# Side-chain substitutions in a nanobody against a bacterial DUF497 protein

The surface this nanobody covers on its target, a bacterial DUF497-containing protein, takes in an N-terminal helix, a β-strand, and the helix end and loops that flank the strand. In the model, the binder's CDR3 runs along the strand, backbone to backbone, while CDR1, CDR2 and part of the framework meet the helices. All structures and binding effects described here are computed, and none has been measured.

Target sequence: MDAYERLARCTGFDWDEGNVLKNWVKHRVTAAECEQIFFNCPLVVTEDVGHSQAEGRMYALGQTDGGELLLVVFTFRRNLIRVISARGMSKKERKEYEVS

Starting nanobody: QVQLQESGGGLVQAGGSLRLSCAASGRISNFNLMGWYRQAPGKEREFVATITRGGITNYADSVKGRFTISRDNAKNTVYLQMNSLKPEDTAVYYCAAYRVRSGDSPNILIIYVYWGQGTQVTVSS

Backbone model:
């Protein structure tokens, strides 16, 4: 199953005490902001298919409801999105997002 | 920019039918995957159906045999034919479209995901 088909089947997010506050402490990004980018347009997701032999990380570029541009690193947990890290976009990432 | 617009929602009696449409506008065409989701009040958004550019479909178990997804690639439009509707099908229905391109090397895939704003479907008993 291709990553975009798997993403299309996701029903929610996998939060626990290991990840729910981590990105606020490190980067001032809330769990809510991480979720918002998956429902605002556009969302740009990168998969490295050369490393698909092991469960790899996915990189999402998107925007919050307030217009903040984020990179969110995540993996799939069954039909849930597990956020690993989140931060504001770099200049290079903003360029990639703007061509979407 | 890509914009997705759903239409065809409304109020229908149980056992009835509705046909949803979602047209994509903007400079991007020929999406790799298009699909439908739904969200009832107080519930999580759930997968309903997807269709690839080549016509391969996938359905949630709850709608198999009642709903049919189709697409018109020339019009950048996806449809959801909903038959034998039940009150539990009541929800806001959202369209999604997925575009895939290669990155700077052939090992990198970049996936663009676009969402519509939703159309209400209400099924009365």
């Amino acid at each position: 199953m291709d990553a975009y088909e798997r993403l299309a089947r996701c029903t929610g997010f996998d939060w626990d005490e290991g990840n729910v506050l981590k990105n606020w402490v490190k980067h001032r990004v809330t769990a809510a902001e991480c979720e918002q980018i998956f429902f605002n347009c556009p969302l740009v997701v990168t998969e490295d298919v050369g490393h698909s032999q092991a469960e790899g990380r996915m990189y999402a570029l998107g925007q919050t409801d307030g217009g903040e541009l984020l990179l969110v690193v995540f993996t799939f947990r069954r039909n849930l999105i597990r956020v690993i890290s989140a931060r504001g976009m770099s200049k290079k990432e903003r360029k990639e997002y703007e061509v979407s | 920019q890509v914009q997705l617009q759903e239409s065809g929602g409304g109020l229908v009696q149980a056992g009835g039918s509705l046909r949803l449409s979602c047209a994509a506008s903007g400079r991007i065409s020929n999406f790799n995957l298009m699909g439908w989701y739904r969200q009832a009040p107080g519930k999580e958004r759930e997968f309903v159906a997807t269709i690839t550019r080549g016509g391969i479909t996938n359905y949630a178990d709850s709608v198999k045999g009642r709903f049919t997804i189709s697409r018109d690639n020339a019009k950048n439009t996806v449809y959801l034919q909903m038959n034998s509707l039940k009150p539990e099908d009541t929800a806001v229905y959202y369209c999604a479209a997925y575009r895939v391109r290669s990155g700077d090397s052939p090992n990198i895939l970049i996936i663009y995901v676009y969402w519509g704003q939703g159309t209400q479907v209400t099924v009365s008993s």

Residues are numbered sequentially along each chain, not by an antibody scheme. Each variant is made from, and compared with, the parent sequence, meaning the best design so far.

1. Does Y114E make this nanobody a better binder? No, it is predicted to be a far worse one. Tyr114 in CDR3 only grazes the target's Cys41, yet with glutamate there the binder cannot be placed reliably. The ring may matter more than its light contact suggests, or the negative charge may be unwelcome.

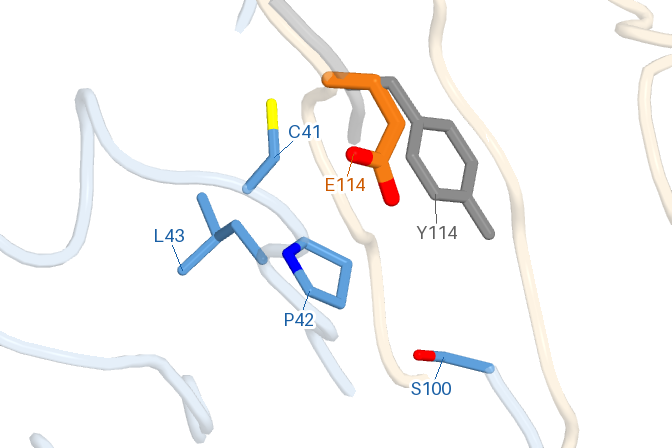
Y114E laid onto the parent's pose, with the old side chain gray, the new one orange, and target residues Cys41, Pro42, Leu43 and Ser100 blue. Here and below, any dashes link polar atoms that lie close in one sampled model; the text goes by what most predictions agree on, which may be fewer bonds.

2. Would you expect Y98R to help the binder engage the target? No, it should hinder engagement, according to the prediction. Tyr98 in CDR3 rests against Tyr4 and Ala8 of the target helix, while the arginine variant has no dependable modelled position. A flexible, charged side chain is probably a poor match for this largely nonpolar patch.

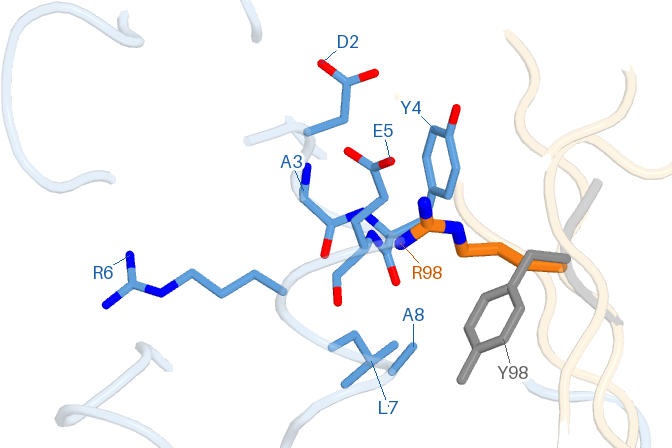
Y98R laid onto the parent's pose, beside target residues Asp2 through Ala8.

3. Hypothetically, would N32L/L33M make the nanobody worse at binding or better? Much worse, by computation. In the parent sequence both CDR1 residues touch the target's Tyr4, and the variant yields no trustworthy complex. Reshaping them may spoil the fit around that ring, but neither substitution can be blamed alone.

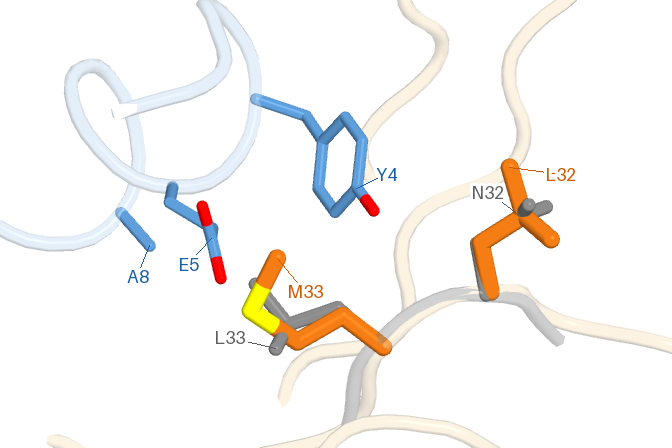
N32L/L33M laid onto the parent's pose, near target residues Tyr4, Glu5 and Ala8.

4. True or false: Y112F would boost affinity for the target? False; predicted affinity goes down. Tyr112 in CDR3 lies against the target's Val44 and Ser100. Phenylalanine keeps the ring and drops only the hydroxyl, which suggests that the polar tip is useful, although the variant's placement is too uncertain to show how.

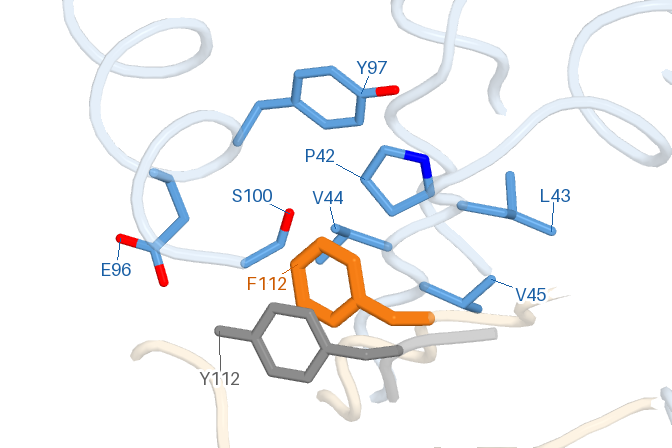
Y112F laid onto the parent's pose, with target residues including Val44 and Ser100.

5. What's the verdict on V100F? Unfavourable, with much weaker binding expected. Val100 in CDR3 is another neighbour of the target's Tyr4, and with phenylalanine no convincing bound arrangement emerges. A large ring plausibly overcrowds a space that suits compact valine.

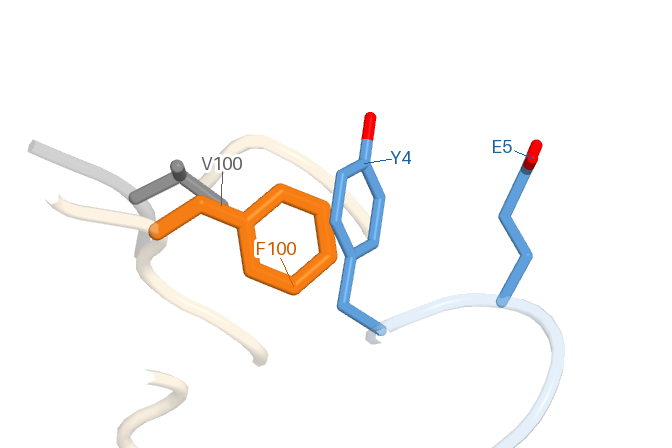
V100F laid onto the parent's pose, near target residues Tyr4 and Glu5.

6. Does N32V make this a better binder? Yes, in the prediction it does. Asparagine and valine at this CDR1 position both contact the target's Tyr4. Valine offers the ring a more nonpolar surface, but the unchanged contact leaves the gain unexplained. N32V enters the parent sequence.

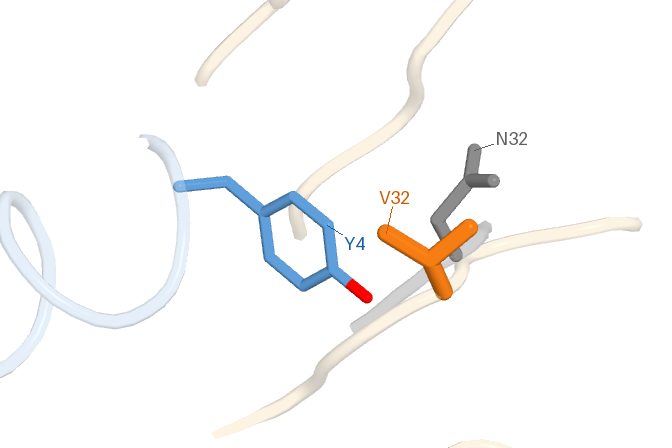
N32V beside the target's Tyr4.

7. Would you expect N58D/L109N to help the binder engage the target? Yes, it is predicted to help. In CDR2, Asp58 keeps asparagine's contact with the target's Arg9 and adds a salt bridge to it. In CDR3, Asn109 retains leucine's backbone hydrogen bond with the target's Glu47. The new charge pair is a plausible contributor, though this variant cannot separate the two substitutions. Both are carried forward.

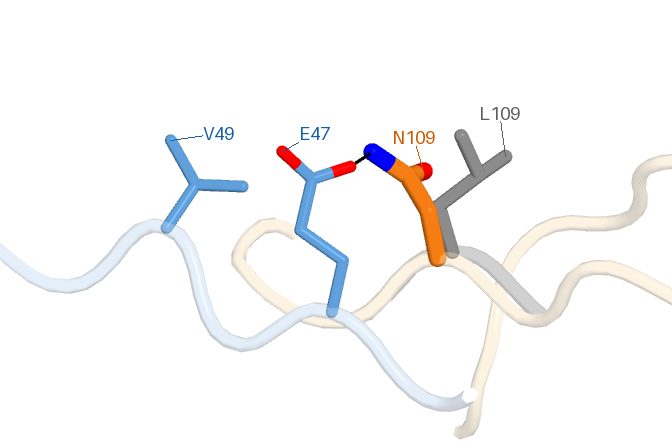
L109N beside target residues Glu47 and Val49.

8. Would I108T make the nanobody worse at binding or better? Far worse, the calculation says. Ile108 in CDR3 leans on the target's Asp48, and the threonine variant cannot be positioned with confidence. Threonine is also β-branched, but it is smaller and more polar, so it may supply too little packing surface in this parent sequence.

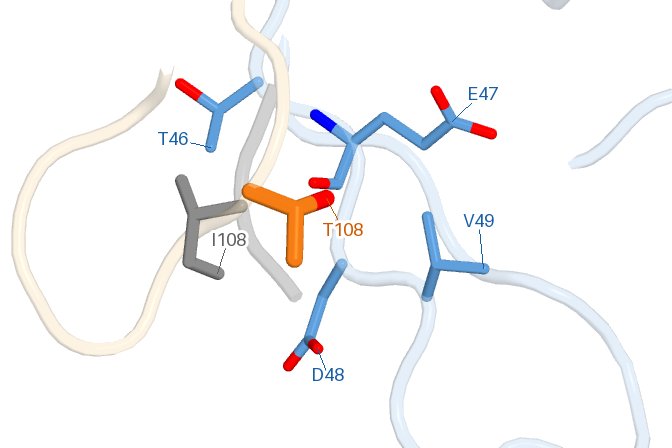
I108T laid onto the parent's pose, along target residues Thr46 through Val49.

9. True or false: R99Y would raise the binder's affinity? True, computed affinity goes up. Neither arginine nor tyrosine at this CDR3 position keeps a consistent contact with the target, so the interface offers no direct explanation. An effect on the loop's own shape is possible. R99Y joins the parent sequence.

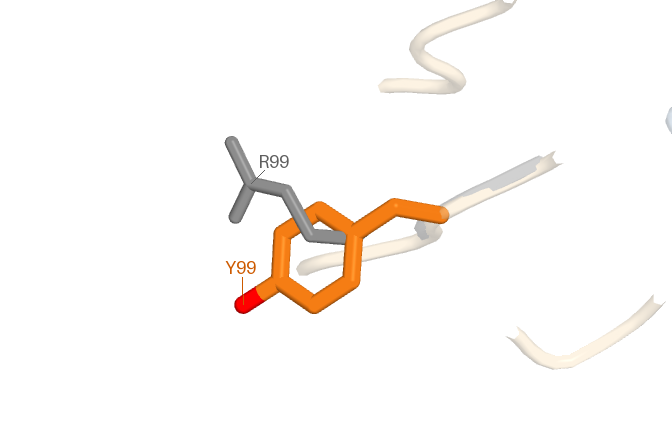
R99Y, with no target residue close enough to be drawn.

10. What's the verdict on I108T with the binder's Tyr99 in place? Unfavourable: modelled binding is much weaker. Thr108 meets the target's Thr46, where isoleucine met Asp48. Elsewhere, binder Leu33 gains contact with target Glu5, but binder Tyr114 and Trp115 lose their packing against target Cys41 and Phe39, respectively. This pattern suggests that one small substitution can shift how the whole nanobody sits.

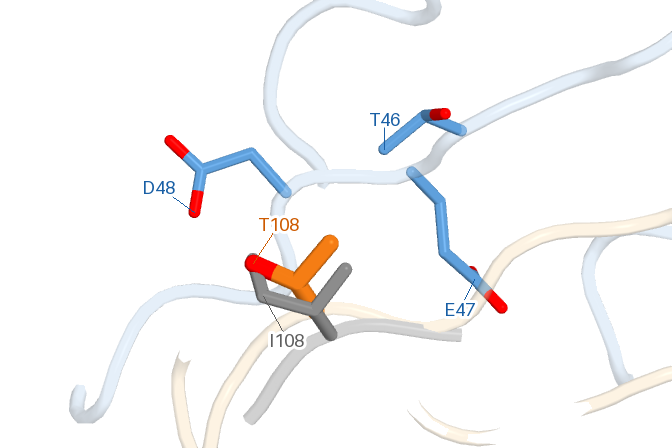
I108T beside target residues Thr46, Glu47 and Asp48.

11. Does S29T make this a better binder? No, it is predicted to be about the same. Neither serine nor threonine at this CDR1 position touches the target persistently, so the extra methyl group probably has little to act on. The parent sequence keeps Ser29.

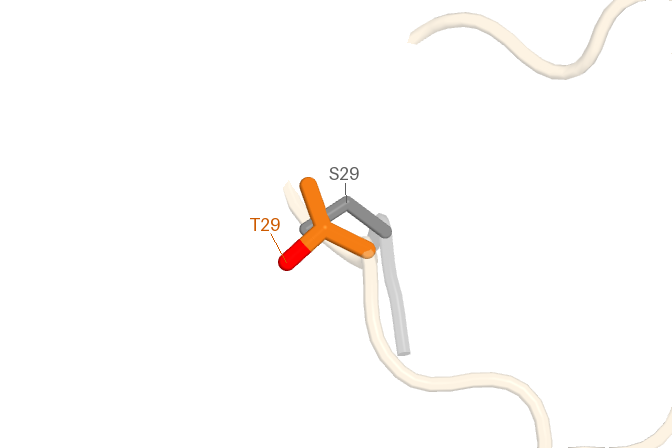
S29T, with no target residue near enough to appear.

12. Would you expect V32N to help the binder engage the target? Yes, by prediction it should help. The restored Asn32 contacts the target's Tyr4 as valine did, and the binder's Tyr98 regains its own contact with that ring. Valine was preferred before N58D, L109N and R99Y arrived, so the better residue here seems to depend on the rest of the binder. Asn32 returns to the parent sequence.

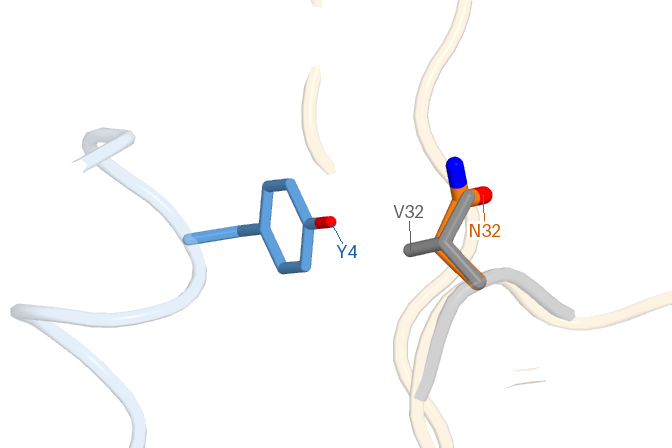
V32N beside the target's Tyr4.

13. Hypothetically, would V100F make this updated parent sequence worse at binding or better? Far worse, as computed. Valine still sits against the target's Tyr4, and the phenylalanine variant again lacks a reliable binding position. The same result in two backgrounds strengthens the inference that the ring is too bulky here.

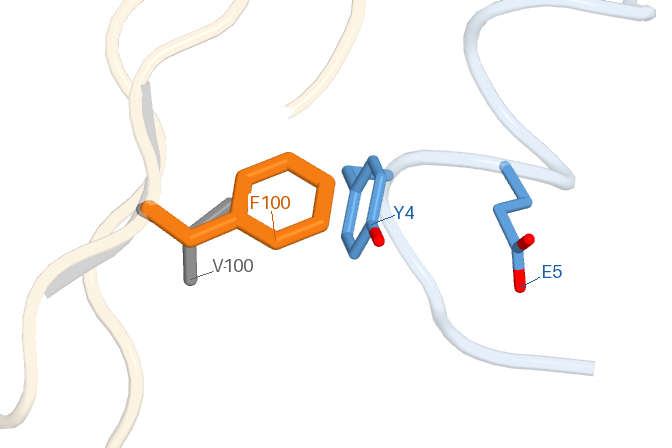
V100F laid onto the parent's pose, next to target residues Tyr4 and Glu5.

14. True or false: with the binder's Asn32 restored, I108T would boost affinity? False; predicted affinity stays about level. Isoleucine's packing against the target's Asp48 gives way to glancing contacts from Thr46 through Val49. These do not explain why a previously costly substitution is now tolerated. With nothing gained, Ile108 stays.

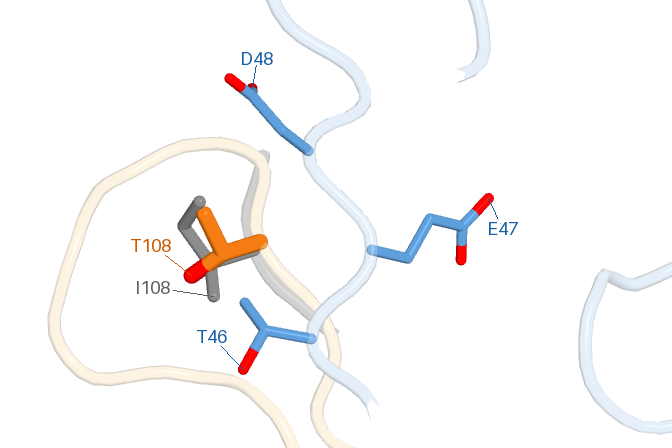
I108T next to target residues Thr46, Glu47 and Asp48.

15. What's the verdict on I111V? Unfavourable, with a large predicted loss of binding. Ile111 in CDR3 spans the target's helix and strand, touching Ala3, Tyr4 and Val45. Valine keeps the Tyr4 contact and the backbone hydrogen bond to Val45, but loses the packing against Ala3 and Val45. Binder Trp115 also replaces Tyr114 against target Cys41, and binder Asp58 gains packing with target Arg9. Isoleucine's extra carbon appears to fill a gap that valine cannot.

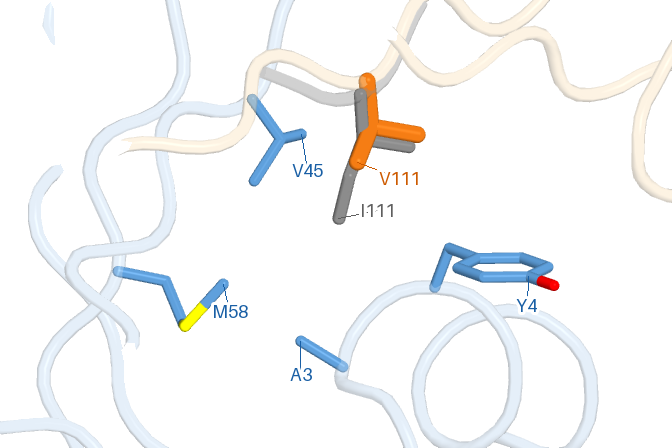
I111V among target residues Ala3, Tyr4, Val45 and Met58.

16. Does N109L make this a better binder? No, a far worse one in the prediction. Both residues form the backbone hydrogen bond with the target's Glu47, but Asn109 makes a further hydrogen bond to that residue, which leucine trades for contact with the target's Val49. The polar interaction seems to be worth more, suggesting that L109N contributed to the gain in variant 7.

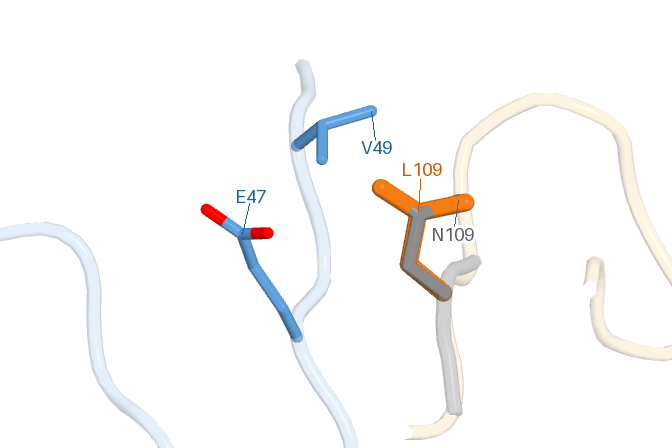
N109L beside target residues Glu47 and Val49.

The best design overall is variant 12, which differs from the start by N58D/R99Y/L109N. It is predicted to bind far better than the starting nanobody, and its interface is modelled with confidence.

Final sequence: QVQLQESGGGLVQAGGSLRLSCAASGRISNFNLMGWYRQAPGKEREFVATITRGGITDYADSVKGRFTISRDNAKNTVYLQMNSLKPEDTAVYYCAAYYVRSGDSPNINIIYVYWGQGTQVTVSS

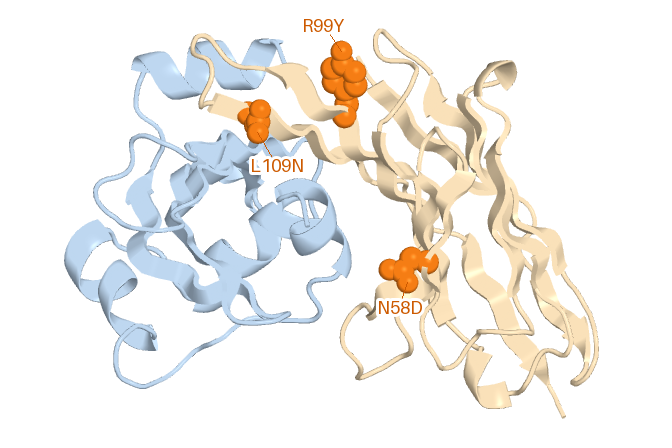
The final complex, with the target pale blue, the binder pale orange, and the side chains changed by N58D/R99Y/L109N as orange spheres.

What, then, does this target want? The predictions favour a CDR3 that pairs with the target's backbone, with binder residues 107, 109, 111 and 113 hydrogen-bonded to Val49, Glu47, Val45 and Leu43. Along that stretch of the binder they prefer asparagine at 109 for its added hydrogen bond, isoleucine at 111 to reach both helix and strand, and tyrosines at 112 and 114. Isoleucine is the safer choice at 108, and tyrosine outranks arginine at 99 without a steady contact.

Around the target's Tyr4, the favoured binder residues are aromatic Tyr98, compact Val100, Leu33 and, in the final background, Asn32. Acidic Asp58 complements the target's Arg9, though it was never tested alone. Framework residues Tyr37, Arg45, Phe47 and Trp115, none of them varied, complete the interface at the target's Ala8, Arg9, Phe38 and Phe39.

In the binder, the predictions argue against swapping rings for charges as in Y98R and Y114E, adding a bulky ring at 100, shortening 111, removing the hydroxyl at 112, placing leucine at 109, and combining N32L with L33M. Positions 32 and 108 add a caution: a substitution's predicted effect can change when the rest of the binder does.